Nanobody design against a PqqA binding protein

Target, the PqqA binding protein from Acetobacteraceae (possibly one domain of it): MSDAPVFVTESSVLAFARGYRLQHDRVRDVWLIQAPEKAFVTEGTAPHILRLVDGERSVGSLIDELARRFSAPREIIASDVLALLSDLTAKGVLRA

Starting nanobody (each chain numbered sequentially as shown): EVQLVESGGGLVQAGGSLRLSCVASGITIGDHTLAWYRQPPGNERDWVATIKDEKLLYADSVKGRFTVSRDNAKNTLYLQMNSLEPEDTATYYCWDFLGAIWGQGTLVTVSS

Modelled complex:
């Protein structure tokens, strides 16, 4: 049940865990991770990555889309994306 | 807030060298994936080089001629450009993946 292999791979399909979601604060123009008792501001590339987490696409497909959006070689961003998603999965924000 | 400021561009003859600098604020560059991109006149931005931890990556078109490096004490990313060719003419941009931020660019013109 609380198995957090935290081993996110490109074949993984992730979603926000129960009680967590991504929310746009239009007044501040920032994206928040809404948790059960608080919210966390996301900055930089994190909201771009998290808006692609939908429980349907693989992490590999998510990386492909980001590489296209940033016109970046895929290998450059893949390790950063996998590290972010693994960290959030280990913290229980995302689930496989 | 992350800011990146490029400098060091200019006019140089083919075969010459330039060193570009990108001074960062709002981040500690040693912890980030940083890159150089360039935009030739009338074309899309192209990736040039990336530095992450100990890893250095280069586009095939610049391998052996360009070197990316950083000075953590000055929070500055560098691009050493040697054996410049007219095809290297472009506005060069510094980029921070995690910050999702671009610098304003520095123009390099290589004359034949």
């Amino acid at each position: 049940m609380s198995d957090a292999p935290v081993f996110v791979t490109e074949s993984s399909v992730l979603a926000f865990a129960r009680g967590y979601r991504l929310q746009h604060d239009r007044v501040r123009d920032v994206w928040l991770i809404q948790a059960p008792e608080k919210a966390f501001v996301t900055e930089g590339t994190a909201p771009h990555i998290l808006r692609l987490v939908d429980g349907e696409r693989s992490v590999g497909s998510l990386i492909d889309e980001l590489a296209r959006r940033f016109s970046a070689p895929r290998e450059i961003i893949a390790s950063d994306v996998l590290a972010l998603l693994s960290d959030l999965t280990a913290k229980g924000v995302l689930r496989a | 807030e992350v800011q990146l400021v490029e400098s060091g561009g200019g006019l140089v003859q083919a075969g010459g060298s330039l060193r570009l600098s990108c001074v960062a604020s709002g981040i500690t560059i040693g912890d980030h994936t940083l890159a150089w991109y360039r935009q030739p006149p009338g074309n899309e931005r192209d990736w040039v080089a990336t530095i992450k931890d100990e890893k250095l990556l280069y586009a095939d078109s610049v391998k052996g001629r360009f070197t990316v490096s950083r000075d953590n004490a000055k929070n500055t990313l560098y691009l050493q450009m040697n054996s410049l060719e007219p095809e290297d003419t472009a506005t060069y941009y510094c980029w921070d993946f995690l910050g999702a931020i671009w610098g304003q660019g520095t123009l390099v013109t290589v004359s034949s």

All structures and outcomes here come from computer predictions assessed at the binding interface, not from measurements.

1. What do L98F and A100V do in the nanobody's CDR3 loop? Leu98 hydrogen-bonds through its backbone to target Thr45, and Ala100 rests against target Gly44. The variant is expected to be a weaker binder than the starting design, which remains the baseline. It has no reliable placement on the target, perhaps because the larger side chains crowd this close approach.

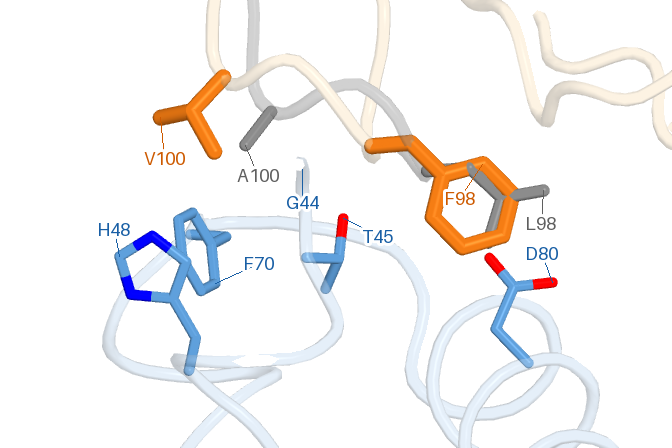
L98F and A100V near target Gly44, Thr45 and Asp80, with old side chains gray, new ones orange and target residues blue. Dashes in these pictures mark polar contacts in a single prediction; some don't hold up in repeat predictions, and the text doesn't count them.

2. How does CDR3 respond to F97G, L98I, G99D and A100F? Phe97 lies against target Thr45, Phe70, Ile77, Asp80 and Val81, while binder residues 98 to 100 run along target Gly44 and Thr45. A weaker binder is expected, and the baseline stays. The binding arrangement is uncertain, but glycine would plausibly leave the ring's largely hydrophobic site empty.

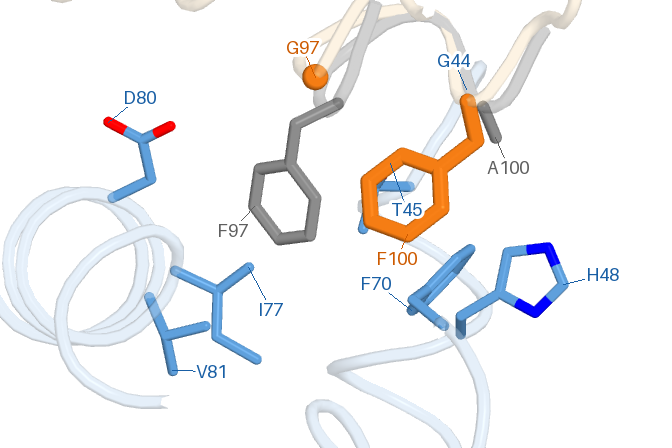
A100F and F97G, overlaid on the earlier pose, near target Gly44, Phe70 and Ile77.

3. What about L98M and A100N? These replace the leucine bonded to target Thr45 and the alanine touching target Gly44. This design is expected to be a much stronger binder and becomes the baseline. Met98 keeps the backbone-to-backbone bond with Thr45 and adds packing against target Ile49 and Asp80. Asn100 still touches Gly44, and binder Leu57 gains target Glu75. Methionine's flexible reach may explain the gain, though neither substitution is tested alone.

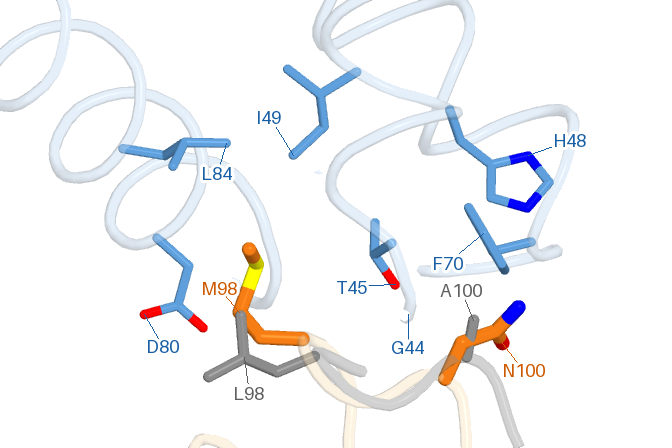
L98M and A100N near target Gly44, Thr45, Ile49 and Asp80.

4. What follows from T50V, K52G, F97Y and G99S? In CDR2, Thr50 touches target Ile76 and Lys52 forms a salt bridge with target Asp80. In CDR3, Phe97 meets target Ile77 and Val81, and Gly99 grazes target Gly44 and Thr45. The result is expected to be a much weaker binder and is dropped. No dependable complex emerges; the missing positive charge or tyrosine's added hydroxyl could be responsible.

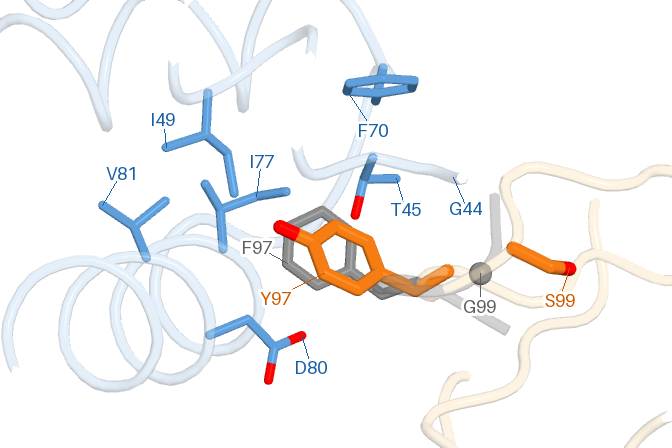
F97Y and G99S near target Gly44, Thr45, Ile77 and Val81.

5. How do K52S and N100V fare? Lys52 pairs with target Asp80, and Asn100 sits against target Gly44. The prediction is a much weaker binder, so the baseline holds. The new contacts are uncertain, but serine is short and uncharged, making loss of the salt bridge a likely contributor.

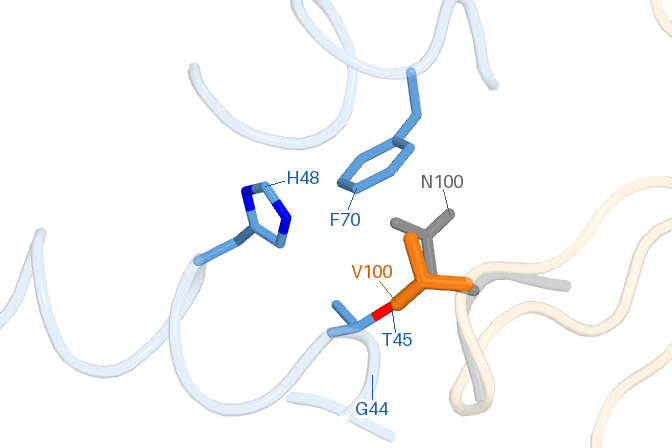
N100V, overlaid on the earlier pose, near target Gly44, His48 and Phe70.

6. What happens with the tryptophans of L57W and F97W? Leu57 contacts target Glu75 and Ile76, and Phe97 contacts target Thr45, Ile77, Asp80 and Val81. The pair is expected to give a much weaker binder and is not kept. Trp57 adds a hydrogen bond to Glu75, while Trp97 adds one to Asp80 and reaches target Phe70. However, Trp97 loses Val81, and binder Met98 loses its packing on target Ile49 and Asp80. The new bonds seem not to repay the disturbed fit.

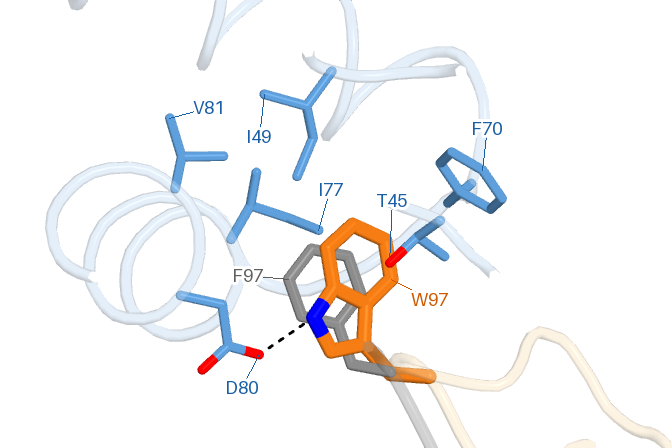
F97W among target Thr45, Phe70, Ile77, Asp80 and Val81.

7. What is the effect of W95L and N100H? Trp95 leans on target Phe70, and Asn100 on target Gly44. A much weaker binder is expected, leaving the baseline in place. The variant cannot be positioned with confidence. Leucine may be a poor replacement for a broad aromatic face, although the histidine could also matter.

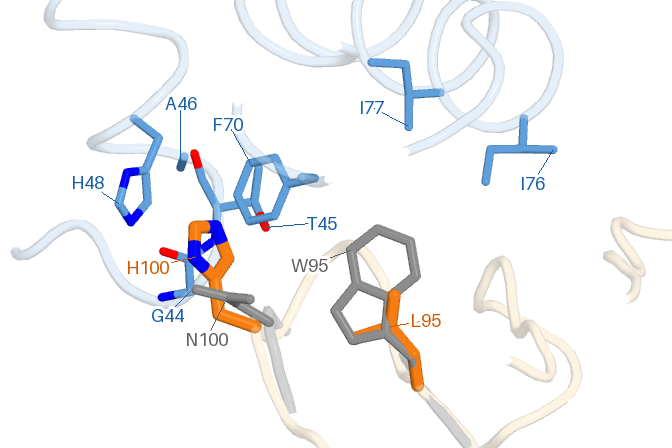
N100H and W95L, overlaid on the earlier pose, near target Gly44, His48 and Phe70.

8. Where do T33A, T50Y, L57P and F97L lead? Binder Thr33, Thr50 and Leu57 all touch target Ile76. Thr33 also hydrogen-bonds to target Asp80, which binder Phe97 lies against. This combination is expected to be a much weaker binder and is set aside. With no trustworthy pose, the cause stays open: alanine lacks the hydroxyl, tyrosine adds bulk, proline constrains the backbone and leucine removes the ring.

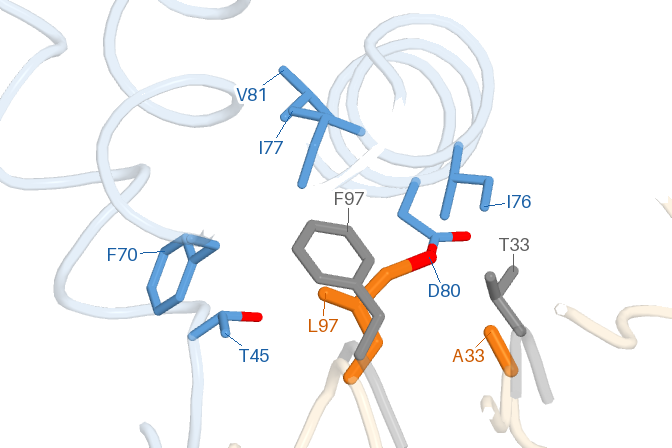
F97L and T33A near target Ile76, Ile77 and Asp80.

9. What comes of T33S, L57I, F97L and N100L? Thr33 bonds to target Asp80, Leu57 touches target Glu75 and Ile76, Phe97 sits by target Ile77 and Val81, and Asn100 meets target Gly44. The expectation is a much weaker binder, and nothing carries forward. No clear binding mode appears. F97L recurs from the previous round, which suggests, without proving, that leucine fills the ring's site poorly.

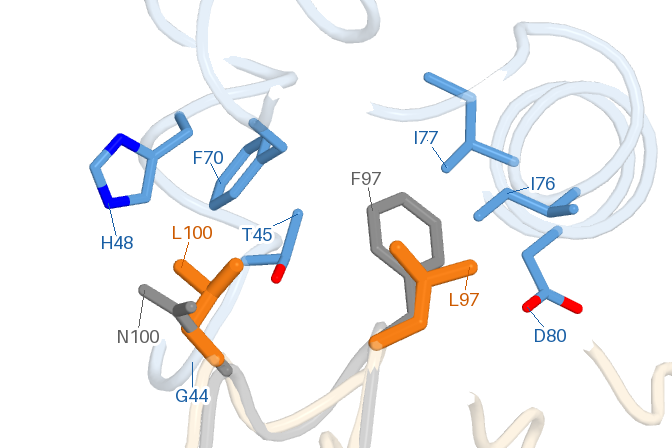
F97L and N100L, overlaid on the earlier pose, near target Gly44, Phe70 and Ile77.

10. What if T28S and H32S accompany M98L and N100A? In CDR1, Thr28 and His32 make no consistent target contact. Met98 reaches target Ile49 and Asp80, and Asn100 touches target Gly44. The design is expected to be a much weaker binder, so the baseline stands. Leu98 bonds to target Thr45 but lacks methionine's packing, while Ala100 touches Gly44 and Thr45. This reversal of round 3 supports the value of the binder's Met98 and Asn100 pair, though the CDR1 changes may contribute.

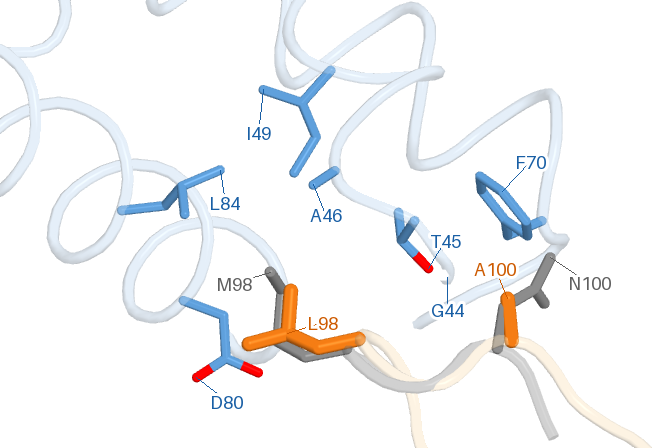
M98L and N100A near target Gly44, Thr45, Ile49 and Asp80.

11. What does H32A do alone? His32 has no lasting contact with the target. The variant is expected to be a stronger binder and becomes the baseline. Ala32 has no lasting contact either, so its contacts do not explain the gain. An indirect effect on the loop carrying binder Thr33 is possible.

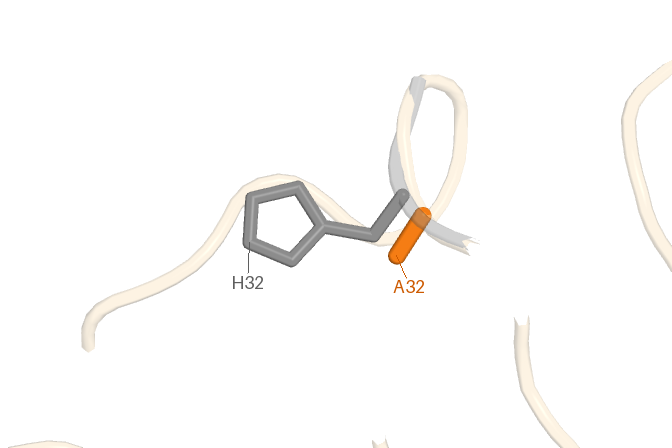
H32A, with no target residue close enough to draw.

12. How do T33L, K55R, L57N and N100G compare with this baseline? Thr33 bonds to target Asp80, Lys55 touches target Ile76, Leu57 spans target Pro73, Glu75 and Ile76, and Asn100 meets target Gly44. They are expected to make a much weaker binder and are discarded. Leu33 contacts target Ile76, Ile77 and Asp80 without the hydrogen bond, Asn57 keeps only Ile76, and Arg55 and Gly100 merely brush the target. Binder Trp47 gains Ile76, but binder Lys52 loses it, and binder Tyr37 loses its bond to the backbone of target Ser71. The lost bonds and thinner CDR2 packing probably outweigh the additions.

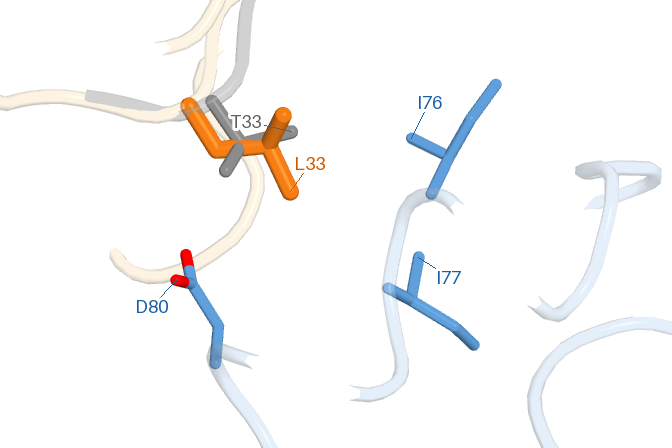
T33L beside target Ile76, Ile77 and Asp80.

13. What results from K52R and F97M? Lys52 touches target Ile76 and pairs with target Asp80, while Phe97 nestles among target Phe70, Ile77 and Val81. A much weaker binder is predicted, and the baseline is retained. No convincing pose is found. Positive charge and hydrophobicity are both preserved, so shape probably matters at one or both positions.

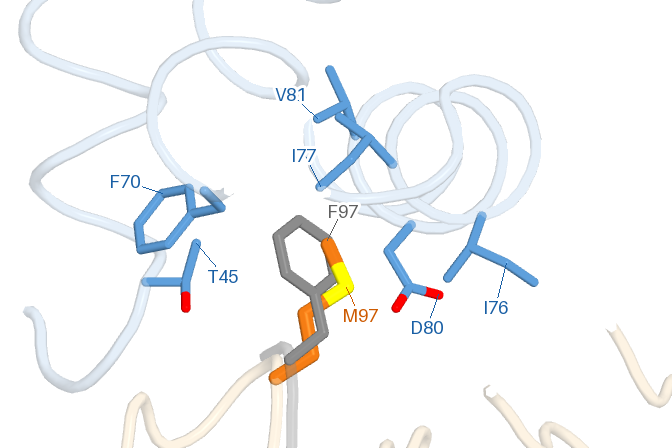
F97M among target Thr45, Phe70, Ile77 and Val81.

14. What do I29V, T50M, L57I and G99S bring? Ile29 has no regular target contact, Thr50 touches target Ile76, Leu57 covers target Pro73, Glu75 and Ile76, and Gly99 skims target Gly44 and Thr45. The design is expected to be a stronger binder and takes over as baseline. Met50 extends to target Ala72 and Pro73 while keeping Ile76. The other substituted positions contact the target as before, and binder Met98 loses target Ile49. Broader nonpolar packing by Met50 is a plausible reason, but it is not isolated.

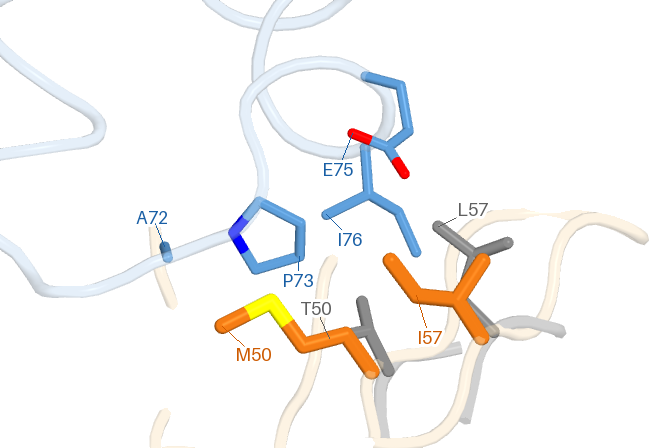
L57I and T50M near target Ala72, Pro73, Glu75 and Ile76.

15. How does the design take K52V, F97V, S99F and N100R? Lys52 pairs with target Asp80, Phe97 meets target Ile77 and Val81, Ser99 grazes target Gly44 and Thr45, and Asn100 now touches target Gly44 and Phe70. It is expected to become a much weaker binder, so none is kept. Its placement is unresolved, plausibly because the salt bridge and aromatic anchor go together while bulk is added nearby.

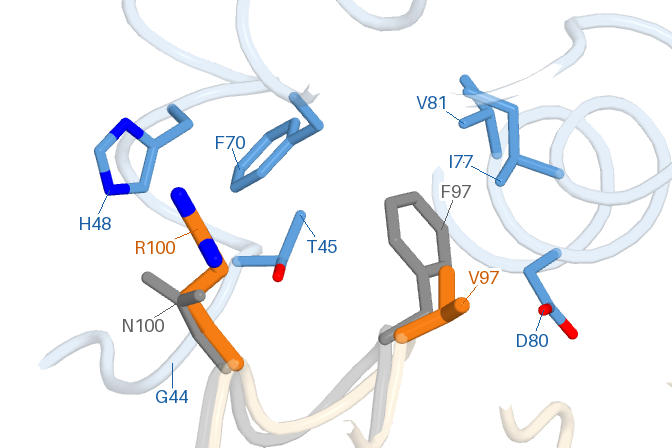
F97V and N100R, overlaid on the earlier pose, near target Gly44, Phe70 and Ile77.

16. What does L56I do in CDR2? Leu56 makes no persistent target contact. The variant is expected to be about as strong a binder as the baseline, which stays. Ile56 makes no persistent contact either, as fits a conservative substitution outside the contact surface.

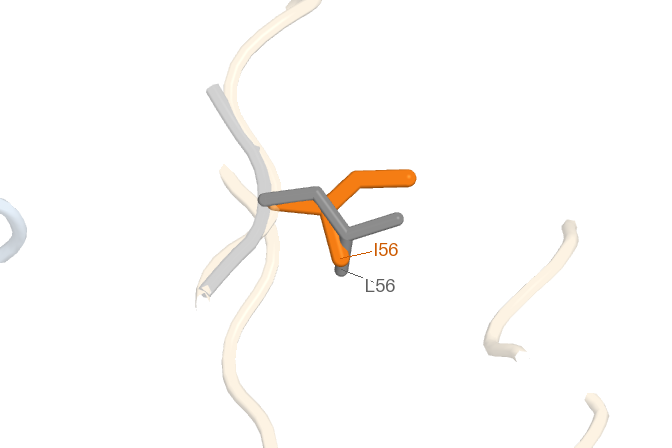
L56I, with no target residue near enough to show.

The best design carries I29V, H32A, T50M, L57I, L98M, G99S and A100N, and is expected to be a much stronger binder than the start: EVQLVESGGGLVQAGGSLRLSCVASGITVGDATLAWYRQPPGNERDWVAMIKDEKLIYADSVKGRFTVSRDNAKNTLYLQMNSLEPEDTATYYCWDFMSNIWGQGTLVTVSS

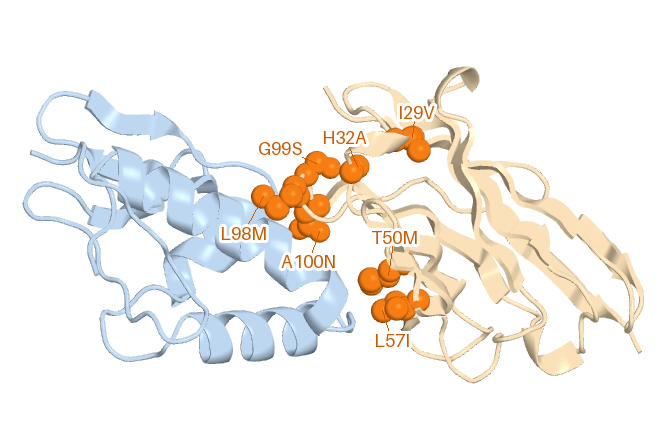
The whole final complex, with the target pale blue, the binder pale orange and side chains that differ from the start as orange spheres.

What does this target want from a binder? In CDR3, the predictions favor Phe97 against target Thr45, Phe70, Ile77, Asp80 and Val81, aromatic Trp95 against target Phe70, and backbone hydrogen bonds to target Thr45. They also favor flexible Met98 together with polar Asn100.

Target Asp80 appears best served by the charge of binder Lys52 and the hydroxyl of binder Thr33. The target surface from Ala72 to Ile76 suits the binder's hydrophobic Trp47, Met50 and Ile57, while binder Tyr37 bonds to the backbone of target Phe70 and Ser71. Away from the contacts, alanine is favored over histidine at binder position 32.

The predictions argue against replacing binder Phe97, Lys52, Thr33 or Trp95, although each was only changed alongside other residues. They also caution against bulkier side chains that add contacts at the expense of existing packing or hydrogen bonds.